# Recognition of the replication protein A 14 kDa subunit by a minibinder

One arginine stands out in this site on the 14 kDa subunit of replication protein A. It comes from a loop near the start of the chain, far in sequence from the rest of the site, and places a positive charge beside the hydrophobic face of a helix. Loops bearing phenylalanines flank that helix at both ends.

Target sequence: MVDVMELPKSRINASMLSQFIDRPVCFVGRLEKIHPTGKMFILSDGEGKNGTVELMEPLDEEISGIVEVVGRVTAKATIMCSSYVQFREDNNPFDLGLYNEAVKIIHEFPQFFPFRVQNES

The 92-residue minibinder meets this surface with its first and fourth helices.

Starting binder sequence: QPPKILRFFLSKMAEFYKEGISLKDALRDILEYAQENAGEFFEEAYEELKDEIDIDVDEDDTEEELRKKMRGLLRLLRGILRKMKEKEEENQ

The predicted pose of the binder on its target:
Amino acid sequence: MVDVMELPKSRINASMLSQFIDRPVCFVGRLEKIHPTGKMFILSDGEGKNGTVELMEPLDEEISGIVEVVGRVTAKATIMCSSYVQFREDNNPFDLGLYNEAVKIIHEFPQFFPFRVQNES
Amino acid sequence: QPPKILRFFLSKMAEFYKEGISLKDALRDILEYAQENAGEFFEEAYEELKDEIDIDVDEDDTEEELRKKMRGLLRLLRGILRKMKEKEEENQ
């Protein structure tokens, strides 16, 4: 167990990946596929759209269910993973749809989140 | 102040599933944060929704009931943001 100090990151879904190239993001989705090399896996978001996650080193454990990925969006609109966490759904299934609704609302109000790093250019 | 409330909501949802904190405590934390940081907009949005949502955490709430209250709280948070946007647009 690791006590993670959360830093502000843009929580996004798959439809937003191309808008966040080169930016730190947090992406939550359901695991759909792990590439045989273990260096890539695919998550589907609460809208059923896929995001591709890339790893510097192959996965050294089995993963399943809901996964939260923190990373940076690549020029290919994939996510280069810095870290990930599997959710504990035990008796309390994660409501990925509700999570996605919240993500969309954040981005509905860009005037309240004007900049993390922004100039007029 | 920038409305950080919805980002707080998302963080608390994730913390509940990552760290095993109580869903009840997560809901209370988000509600307290919204009440302290939304000013008049909390009351205005709540008045419009009070007959449709229940966000009062009860000690006897089941996880299913708490999940429903999380959905109500999200509707409230969106309502708060909408009223803040409307006020900002009036000042343009």
């Amino acid at each position: 167990m690791v006590d993670v100090m959360e830093l502000p990151k843009s929580r996004i879904n798959a439809s937003m990946l191309s808008q966040f190239i080169d930016r730190p993001v947090c992406f939550v989705g359901r695991l759909e596929k792990i590439h045989p090399t273990g260096k890539m896996f695919i998550l589907s978001d609460g809208e059923g759209k896929n995001g591709t996650v890339e790893l510097m080193e192959p996965l050294d454990e089995e993963i399943s269910g809901i996964v939260e990925v923190v990373g940076r969006v690549t020029a290919k609109a994939t996510i280069m993973c810095s870290s990930y966490v599997q959710f504990r759904e035990d008796n309390n299934p994660f409501d990925l749809g509700l999570y996605n609704e919240a993500v969309k609302i954040i981005h509905e109000f860009p005037q309240f989140f004007p900049f993390r790093v922004q100039n007029e250019s | 102040q920038p409305p950080k409330i919805l980002r707080f909501f998302l963080s608390k949802m994730a913390e509940f599933y990552k760290e095993g904190i109580s869903l009840k405590d997560a809901l209370r934390d988000i509600l307290e944060y919204a009440q302290e940081n939304a000013g008049e907009f909390f009351e205005e949005a709540y008045e419009e929704l009070k007959d449709e949502i229940d966000i009062d955490v009860d000690e006897d709430d089941t996880e299913e009931e708490l999940r429903k209250k999380m959905r109500g709280l999200l509707r409230l948070l969106r309502g708060i943001l909408r009223k803040m946007k409307e006020k900002e647009e009036e000042n343009q």

Every structure and every effect on binding described here comes from a model's prediction and assessment of the interface, not from measurement. Each mutant is compared with its parent, the best design up to that point, and all replacements are in the binder.

## The target's Arg11 and the loop beyond its helix

S11N replaces a serine on binder helix 1 that only grazes the target's Arg11. Predicted affinity is essentially unchanged. The asparagine forms a hydrogen bond with that arginine, but such a bond may do little more than replace one made with water.

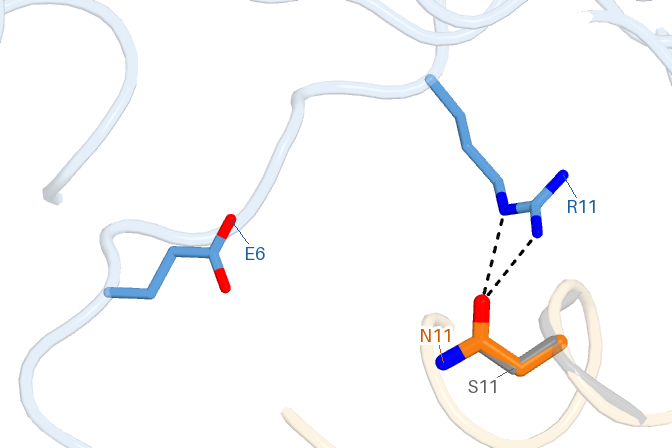
S11N beside target Glu6 and Arg11, with the old side chain in gray, the new one in orange and target residues in blue. Here and below, any dashes link polar atoms that lie close in one sampled model; only those that persist from model to model count as bonds in the text.

On helix 4, K85F replaces a lysine lying against the target's Phe109, Gln111 and Phe112. The calculation has no clear preference. The ring keeps Phe109 and Gln111 but misses Phe112, which binder Leu81 also loses, so the added hydrophobic surface apparently brings no better fit.

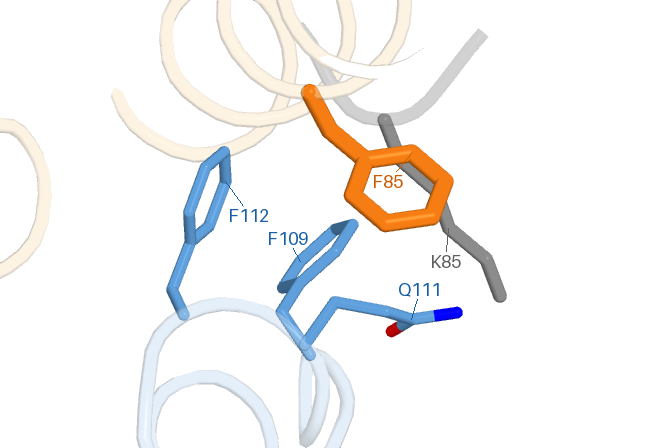
K85F with target Phe109, Gln111 and Phe112.

R7P and L10P put prolines into helix 1, where Arg7 touches the target's Phe113 and Leu10 sits among its Arg11, Tyr99, Ala102 and Ile106. The modelled interface holds steady. Both prolines keep those partners, and binder Ser11 gains a hydrogen bond to target Arg11. Because proline usually disrupts helices, this tolerance deserves caution.

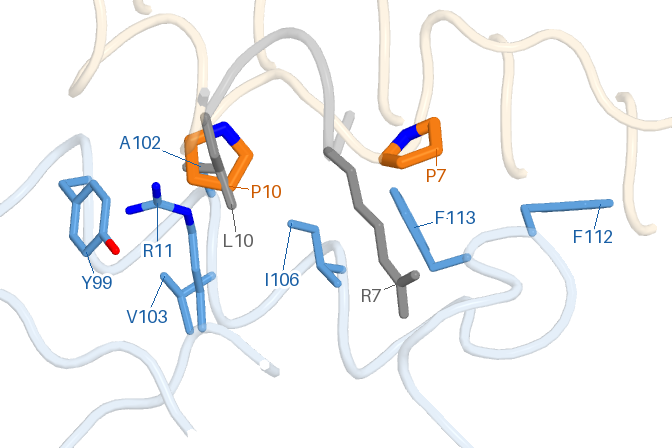
R7P and L10P with target residues including Arg11, Tyr99, Ala102, Ile106 and Phe113.

R71I and K85Y come together on helix 4. The parent's Arg71 forms a salt bridge with target Asp95 and touches Leu98, while its Lys85 meets target Phe109, Gln111 and Phe112. Predicted affinity decreases. Ile71 retains only Leu98, Tyr85 loses Phe112, and binder Leu74 parts from target Glu101. Since a ring at position 85 is tolerated in K85F, the lost salt bridge is the likelier cause, although neither replacement is tested alone.

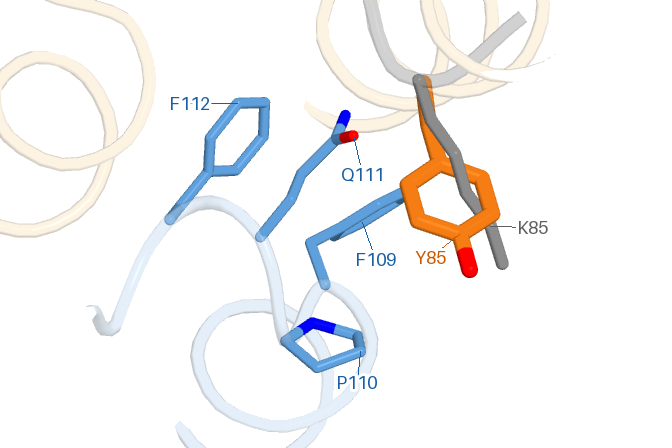
K85Y with target Phe109, Pro110, Gln111 and Phe112.

L81Y enlarges a helix 4 leucine that rests against the target's Phe109 and Phe112. It is neither favored nor disfavored by the calculation. The tyrosine also reaches target Phe113, but wider contact with this aromatic cluster seems to add little. The starting design remains the parent.

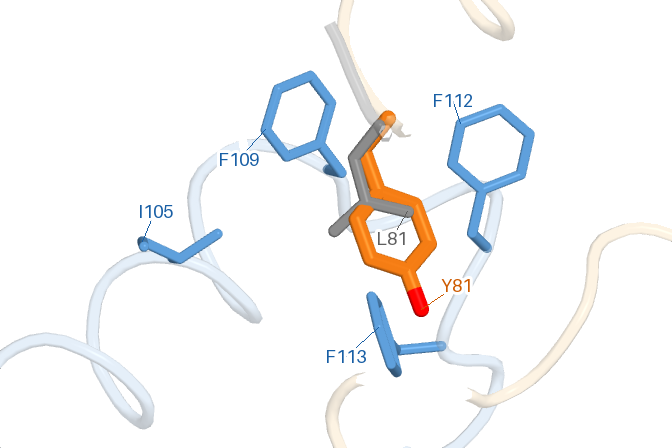
L81Y with target Ile105, Phe109, Phe112 and Phe113.

## Binder helix 1 and the flanking target loops

L6I and R7E alter neighbors on helix 1, where Leu6 touches the target's Ile105 and Ile106, and Arg7 its Phe113. The modelled interface improves, and this mutant becomes the parent. Ile6 adds target Ala102, and Glu7 lies against Ile106 instead of Phe113. Elsewhere, binder Phe9 reaches target Leu98, binder Tyr17 reaches target Glu89, and binder Glu63 forms a hydrogen bond with target Asn92. Helix 1 may sit more snugly along the target helix, but the credit cannot be divided between the replacements.

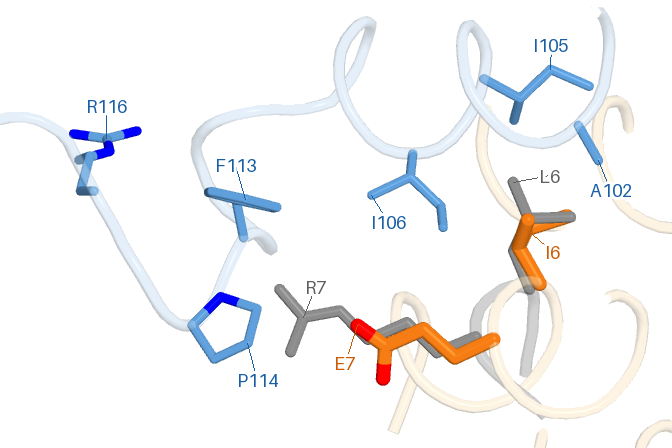
L6I and R7E with target residues including Ala102, Ile105, Ile106 and Phe113.

Y17L replaces a well-connected helix 1 tyrosine, which touches the target's Phe87, Glu89, Asn92, Pro93 and Phe94 and forms hydrogen bonds with that loop's backbone. Predicted affinity stays about level. Leucine keeps only Phe87 and Phe94, while binder Arg67 bonds to the backbone of target Pro93 and binder Met70 meets target Leu98. These new contacts may offset the losses.

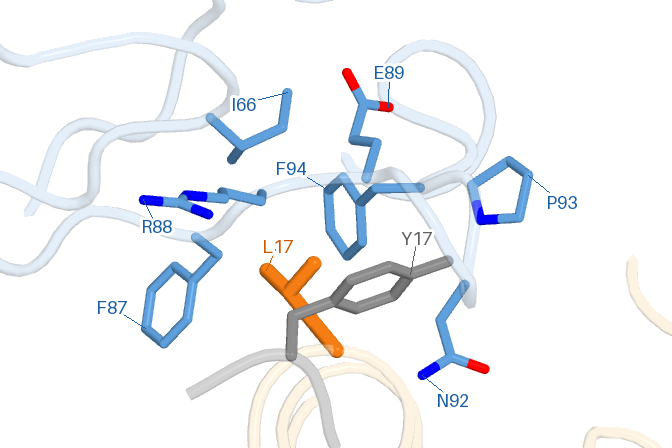
Y17L with target residues including Phe87, Arg88, Glu89, Asn92, Pro93 and Phe94.

L81F returns to the helix 4 leucine beside the target's Phe109 and Phe112. The mutant is disfavored by the calculation, even though the ring keeps both partners and adds target Ile105 and Phe113. The contacts do not explain the decline. Together with the neutral tyrosine on the earlier parent, it suggests that a ring offers no advantage here.

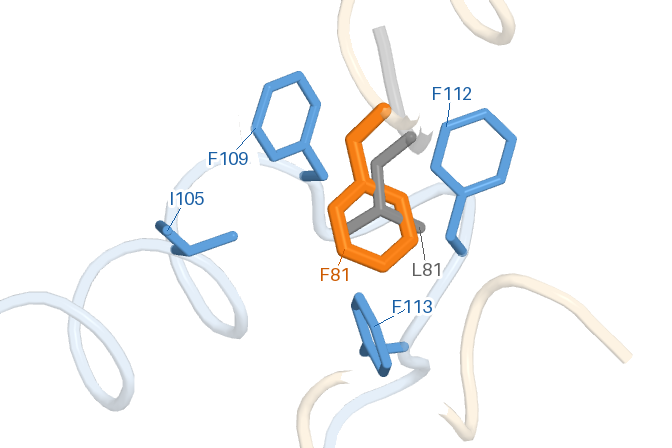
L81F with target Ile105, Phe109, Phe112 and Phe113.

P2V and F9M both fall in helix 1. Pro2 has no lasting contact with the target, whereas Phe9 covers the target's Leu98 and Ala102. The modelled interface deteriorates. Neither new side chain settles against the target, and binder Glu63 loses its hydrogen bond to target Asn92. Flexible methionine may cover the patch less well than a ring, though removing the proline could also matter.

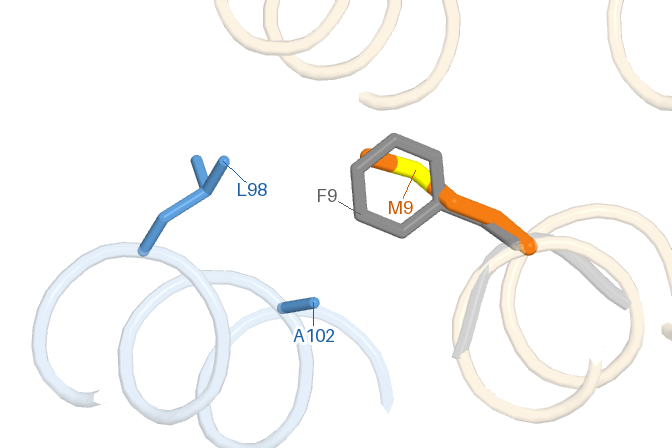
F9M with target Leu98 and Ala102.

E88S shortens a glutamate near the end of helix 4 that leans on the target's Phe112. There is no appreciable change in predicted affinity. Serine makes no persistent contact, which suggests that this peripheral interaction contributes little.

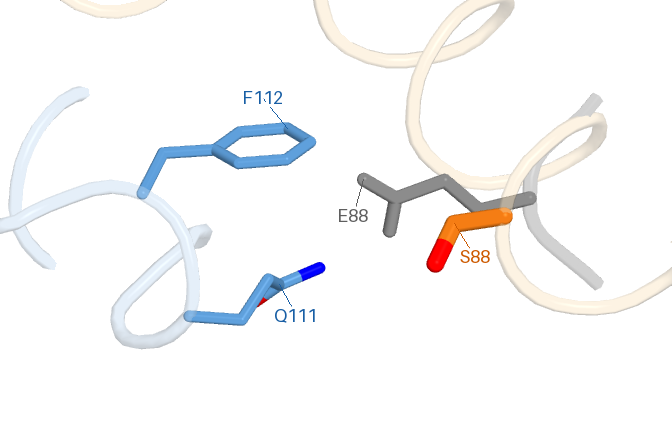
E88S with target Gln111 and Phe112.

## The face of the target helix

L74G removes a helix 4 side chain that touches the target's Leu98, Glu101, Ala102 and Ile105. Predicted affinity increases, and the mutant becomes the parent. Glycine scarcely reaches Leu98, and the binder settles into a different position. Its Glu7 now forms a salt bridge with target Arg11, its Ser11 makes a hydrogen bond to the same arginine, and its Glu19 meets target Arg88. Meanwhile, binder Ile6 loses Ile105, and binder Phe9 leaves Leu98 and Ala102. The leucine, for all its contacts, may hold the binder away from a more favorable placement.

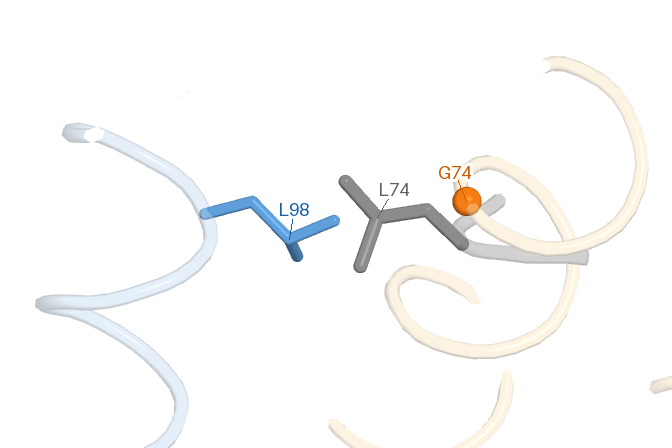
L74G near target Leu98, with the old binder laid onto the new pose.

I6W puts a large ring on helix 1, in place of an isoleucine that now touches the target's Ala102 and Ile106. The replacement is favored by the calculation and is carried forward. Tryptophan spans target Leu98, Ala102, Ile105 and Ile106, while binder Pro2, Pro3 and Met13 gain contacts with target Phe109, Ile106 and Phe94, respectively. The broad indole plausibly covers hydrophobic surface vacated by binder Leu74.

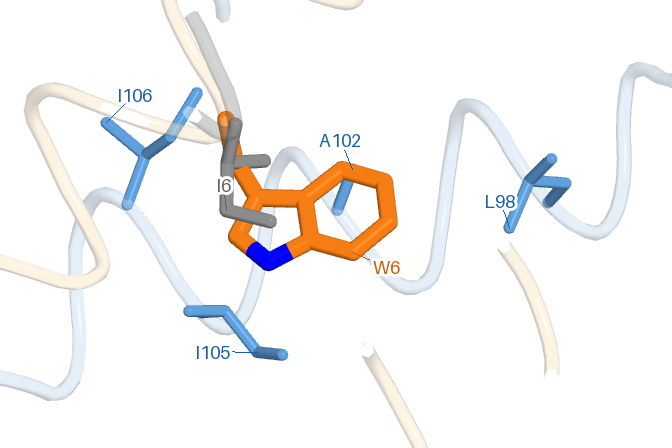
I6W with target Leu98, Ala102, Ile105 and Ile106.

K4N changes a helix 1 lysine that has no regular partner on the target. The modelled interface deteriorates sharply. Asparagine touches target Phe113, and the binder moves, so that its Pro2 and Pro3 leave target Phe109 and Pro3 also leaves Ile106. Binder Glu19 comes close to the like charge of target Asp90. The lysine may support the parent's placement indirectly, though the contacts do not show how.

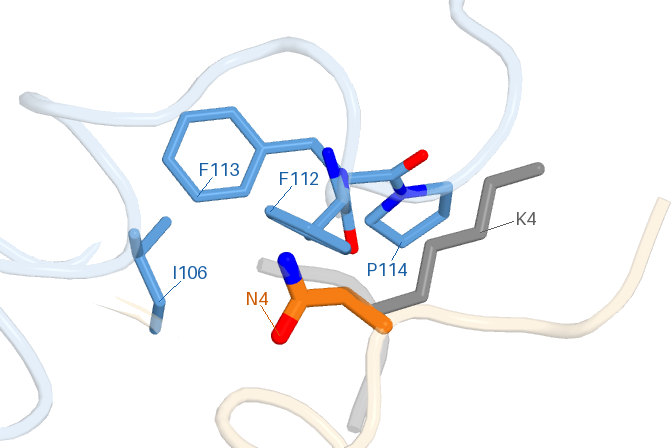
K4N with target Ile106, Phe112, Phe113 and Pro114.

Another mutant combines K4N with G74L, restoring the helix 4 leucine. Neither Lys4 nor Gly74 holds a stable target contact in the parent. The pair is strongly disfavored by the calculation. Leu74 regains target Leu98, Glu101, Ala102 and Ile105, Asn4 merely brushes target Phe112, Phe113 and Phe115, and the displaced binder again loses the same proline contacts. Leucine does not rescue K4N, but its own effect cannot be read from this pair.

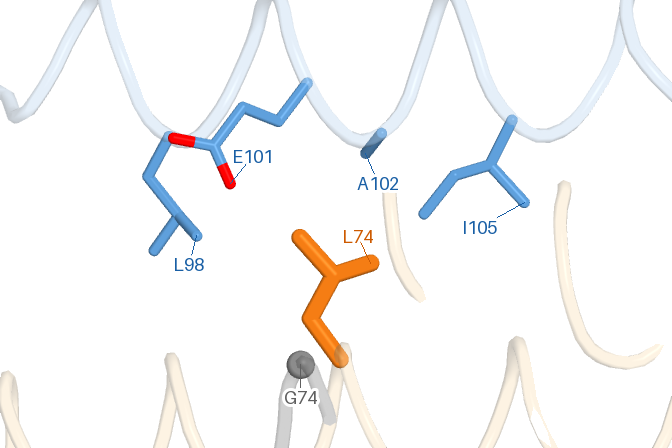
G74L in the double mutant, with target Leu98, Glu101, Ala102 and Ile105 and the old binder laid onto the new pose.

G74L alone replaces that same glycine, which stands clear of the target. Predicted affinity decreases greatly. Leucine reclaims the same stretch of target helix, the binder repositions, and its Trp6 now reaches target Phe113 as its Pro2 and Pro3 leave Phe109. Leu74 and Trp6 probably compete for one surface, which would explain why leucine costs more here than it does alongside Ile6.

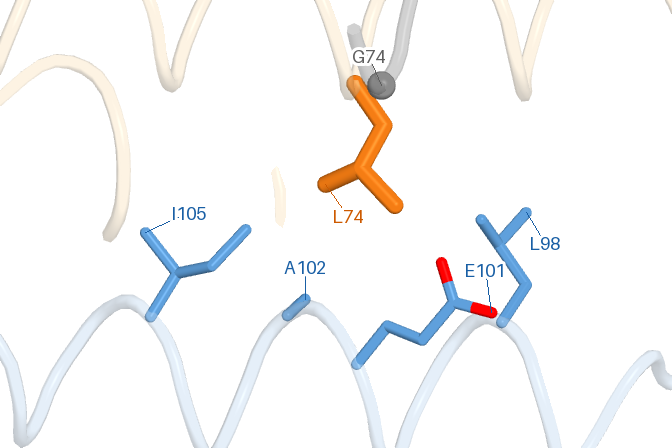
G74L alone, with target Leu98, Glu101, Ala102 and Ile105 and the old binder laid onto the new pose.

## Around the target loop from Phe87 to Phe94

E63L replaces a helix 4 glutamate that meets target Asn92 in some earlier designs but has no consistent partner in this parent. The calculation strongly disfavors it. Leucine finds no partner either, yet the binder moves and its Ser11 loses the hydrogen bond to target Arg11. Local contacts do not account for so large an effect.

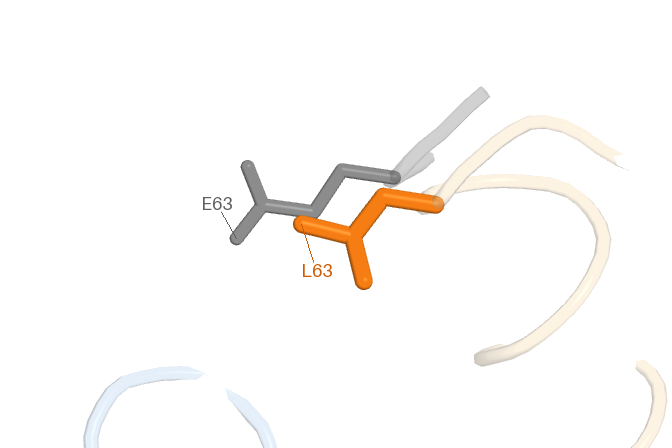
E63L, with no target residue close enough to be drawn.

A14T enlarges a helix 1 alanine that lies just within reach of the target's Arg11, Glu68 and Phe87. The modelled interface is about as good as before. Threonine nestles against target Phe87, Phe94 and Tyr99, but binder Ser11 loses its hydrogen bond to target Arg11, so gain and loss may cancel.

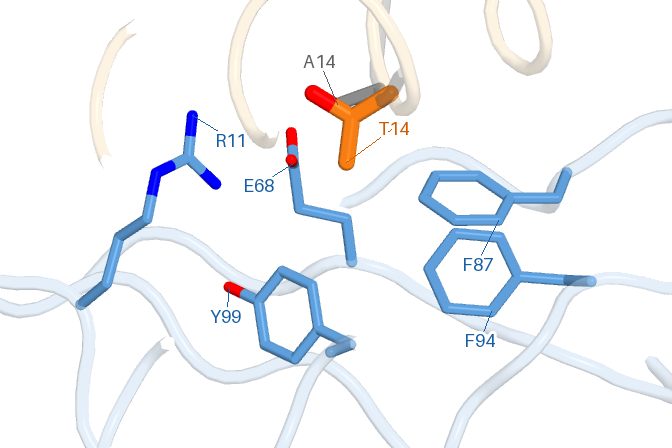
A14T with target Arg11, Glu68, Phe87, Phe94 and Tyr99.

F16V and E63L together replace a helix 1 phenylalanine resting on target Asn92 and the unpartnered helix 4 glutamate. Predicted affinity decreases. Val16 has no lasting contact, while Leu63 now touches target Asn91 and Asn92. Binder Phe9 and Leu10 gain contacts on the target helix, but binder Trp6 loses target Leu98 and binder Ser11 again loses its bond. The decline is smaller than with E63L alone, perhaps because the smaller valine lets the leucine reach the loop.

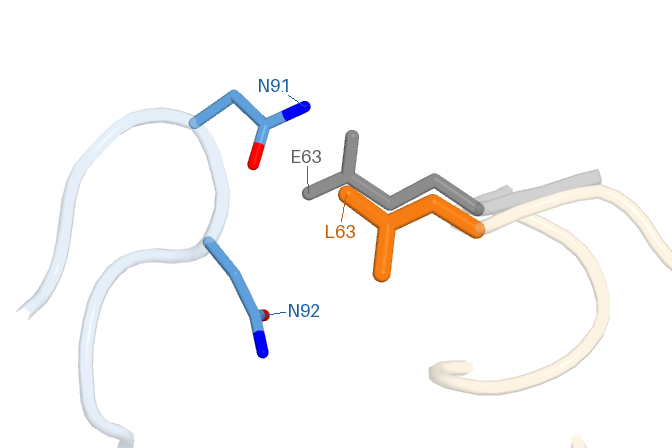
E63L in the double mutant, with target Asn91 and Asn92 and the old binder laid onto the new pose.

## The interface as a whole

The best design of the series is the I6W mutant, which differs from the start by L6W, R7E and L74G. Its predicted affinity is far higher than that of the starting design, and its interface is modelled with confidence.

Final binder sequence: QPPKIWEFFLSKMAEFYKEGISLKDALRDILEYAQENAGEFFEEAYEELKDEIDIDVDEDDTEEELRKKMRGLGRLLRGILRKMKEKEEENQ

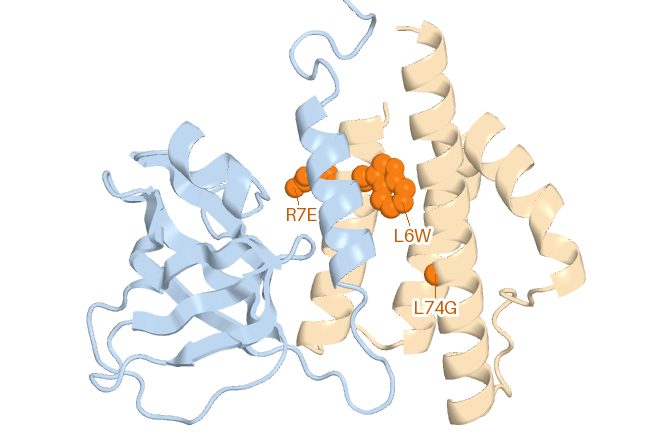
The whole final complex, with the target in pale blue, the binder in pale orange and the side chains that differ from the start as orange spheres.

The predictions favor a binder whose first helix covers the hydrophobic face of the target helix, using a broad aromatic side chain at position 6, while glycine at position 74 leaves it room. Binder Leu10 and Met13 extend this nonpolar strip toward target Tyr99 and Phe94, and Pro2 and Pro3 meet target Phe109 at the other end. Position 17 can cover target Phe87 and Phe94 with either tyrosine or leucine.

Complementary charges surround this strip in the favored model. Binder Glu7 pairs with target Arg11, and binder Lys18, Glu19, Arg78 and Lys85 pair with target Glu68, Arg88, Asp95 and Glu101, respectively, although the individual worth of these salt bridges is untested.

The calculation disfavors leucine at binder position 74, especially alongside Trp6, and gives no reward for rings at 81 or 85 in the parents tested. It also favors keeping binder Lys4 over asparagine and Glu63 over leucine, although neither retained residue steadily touches the target. Extra contacts alone are therefore a poor guide, and the predictions favor side chains that preserve the placement of the binder as a whole.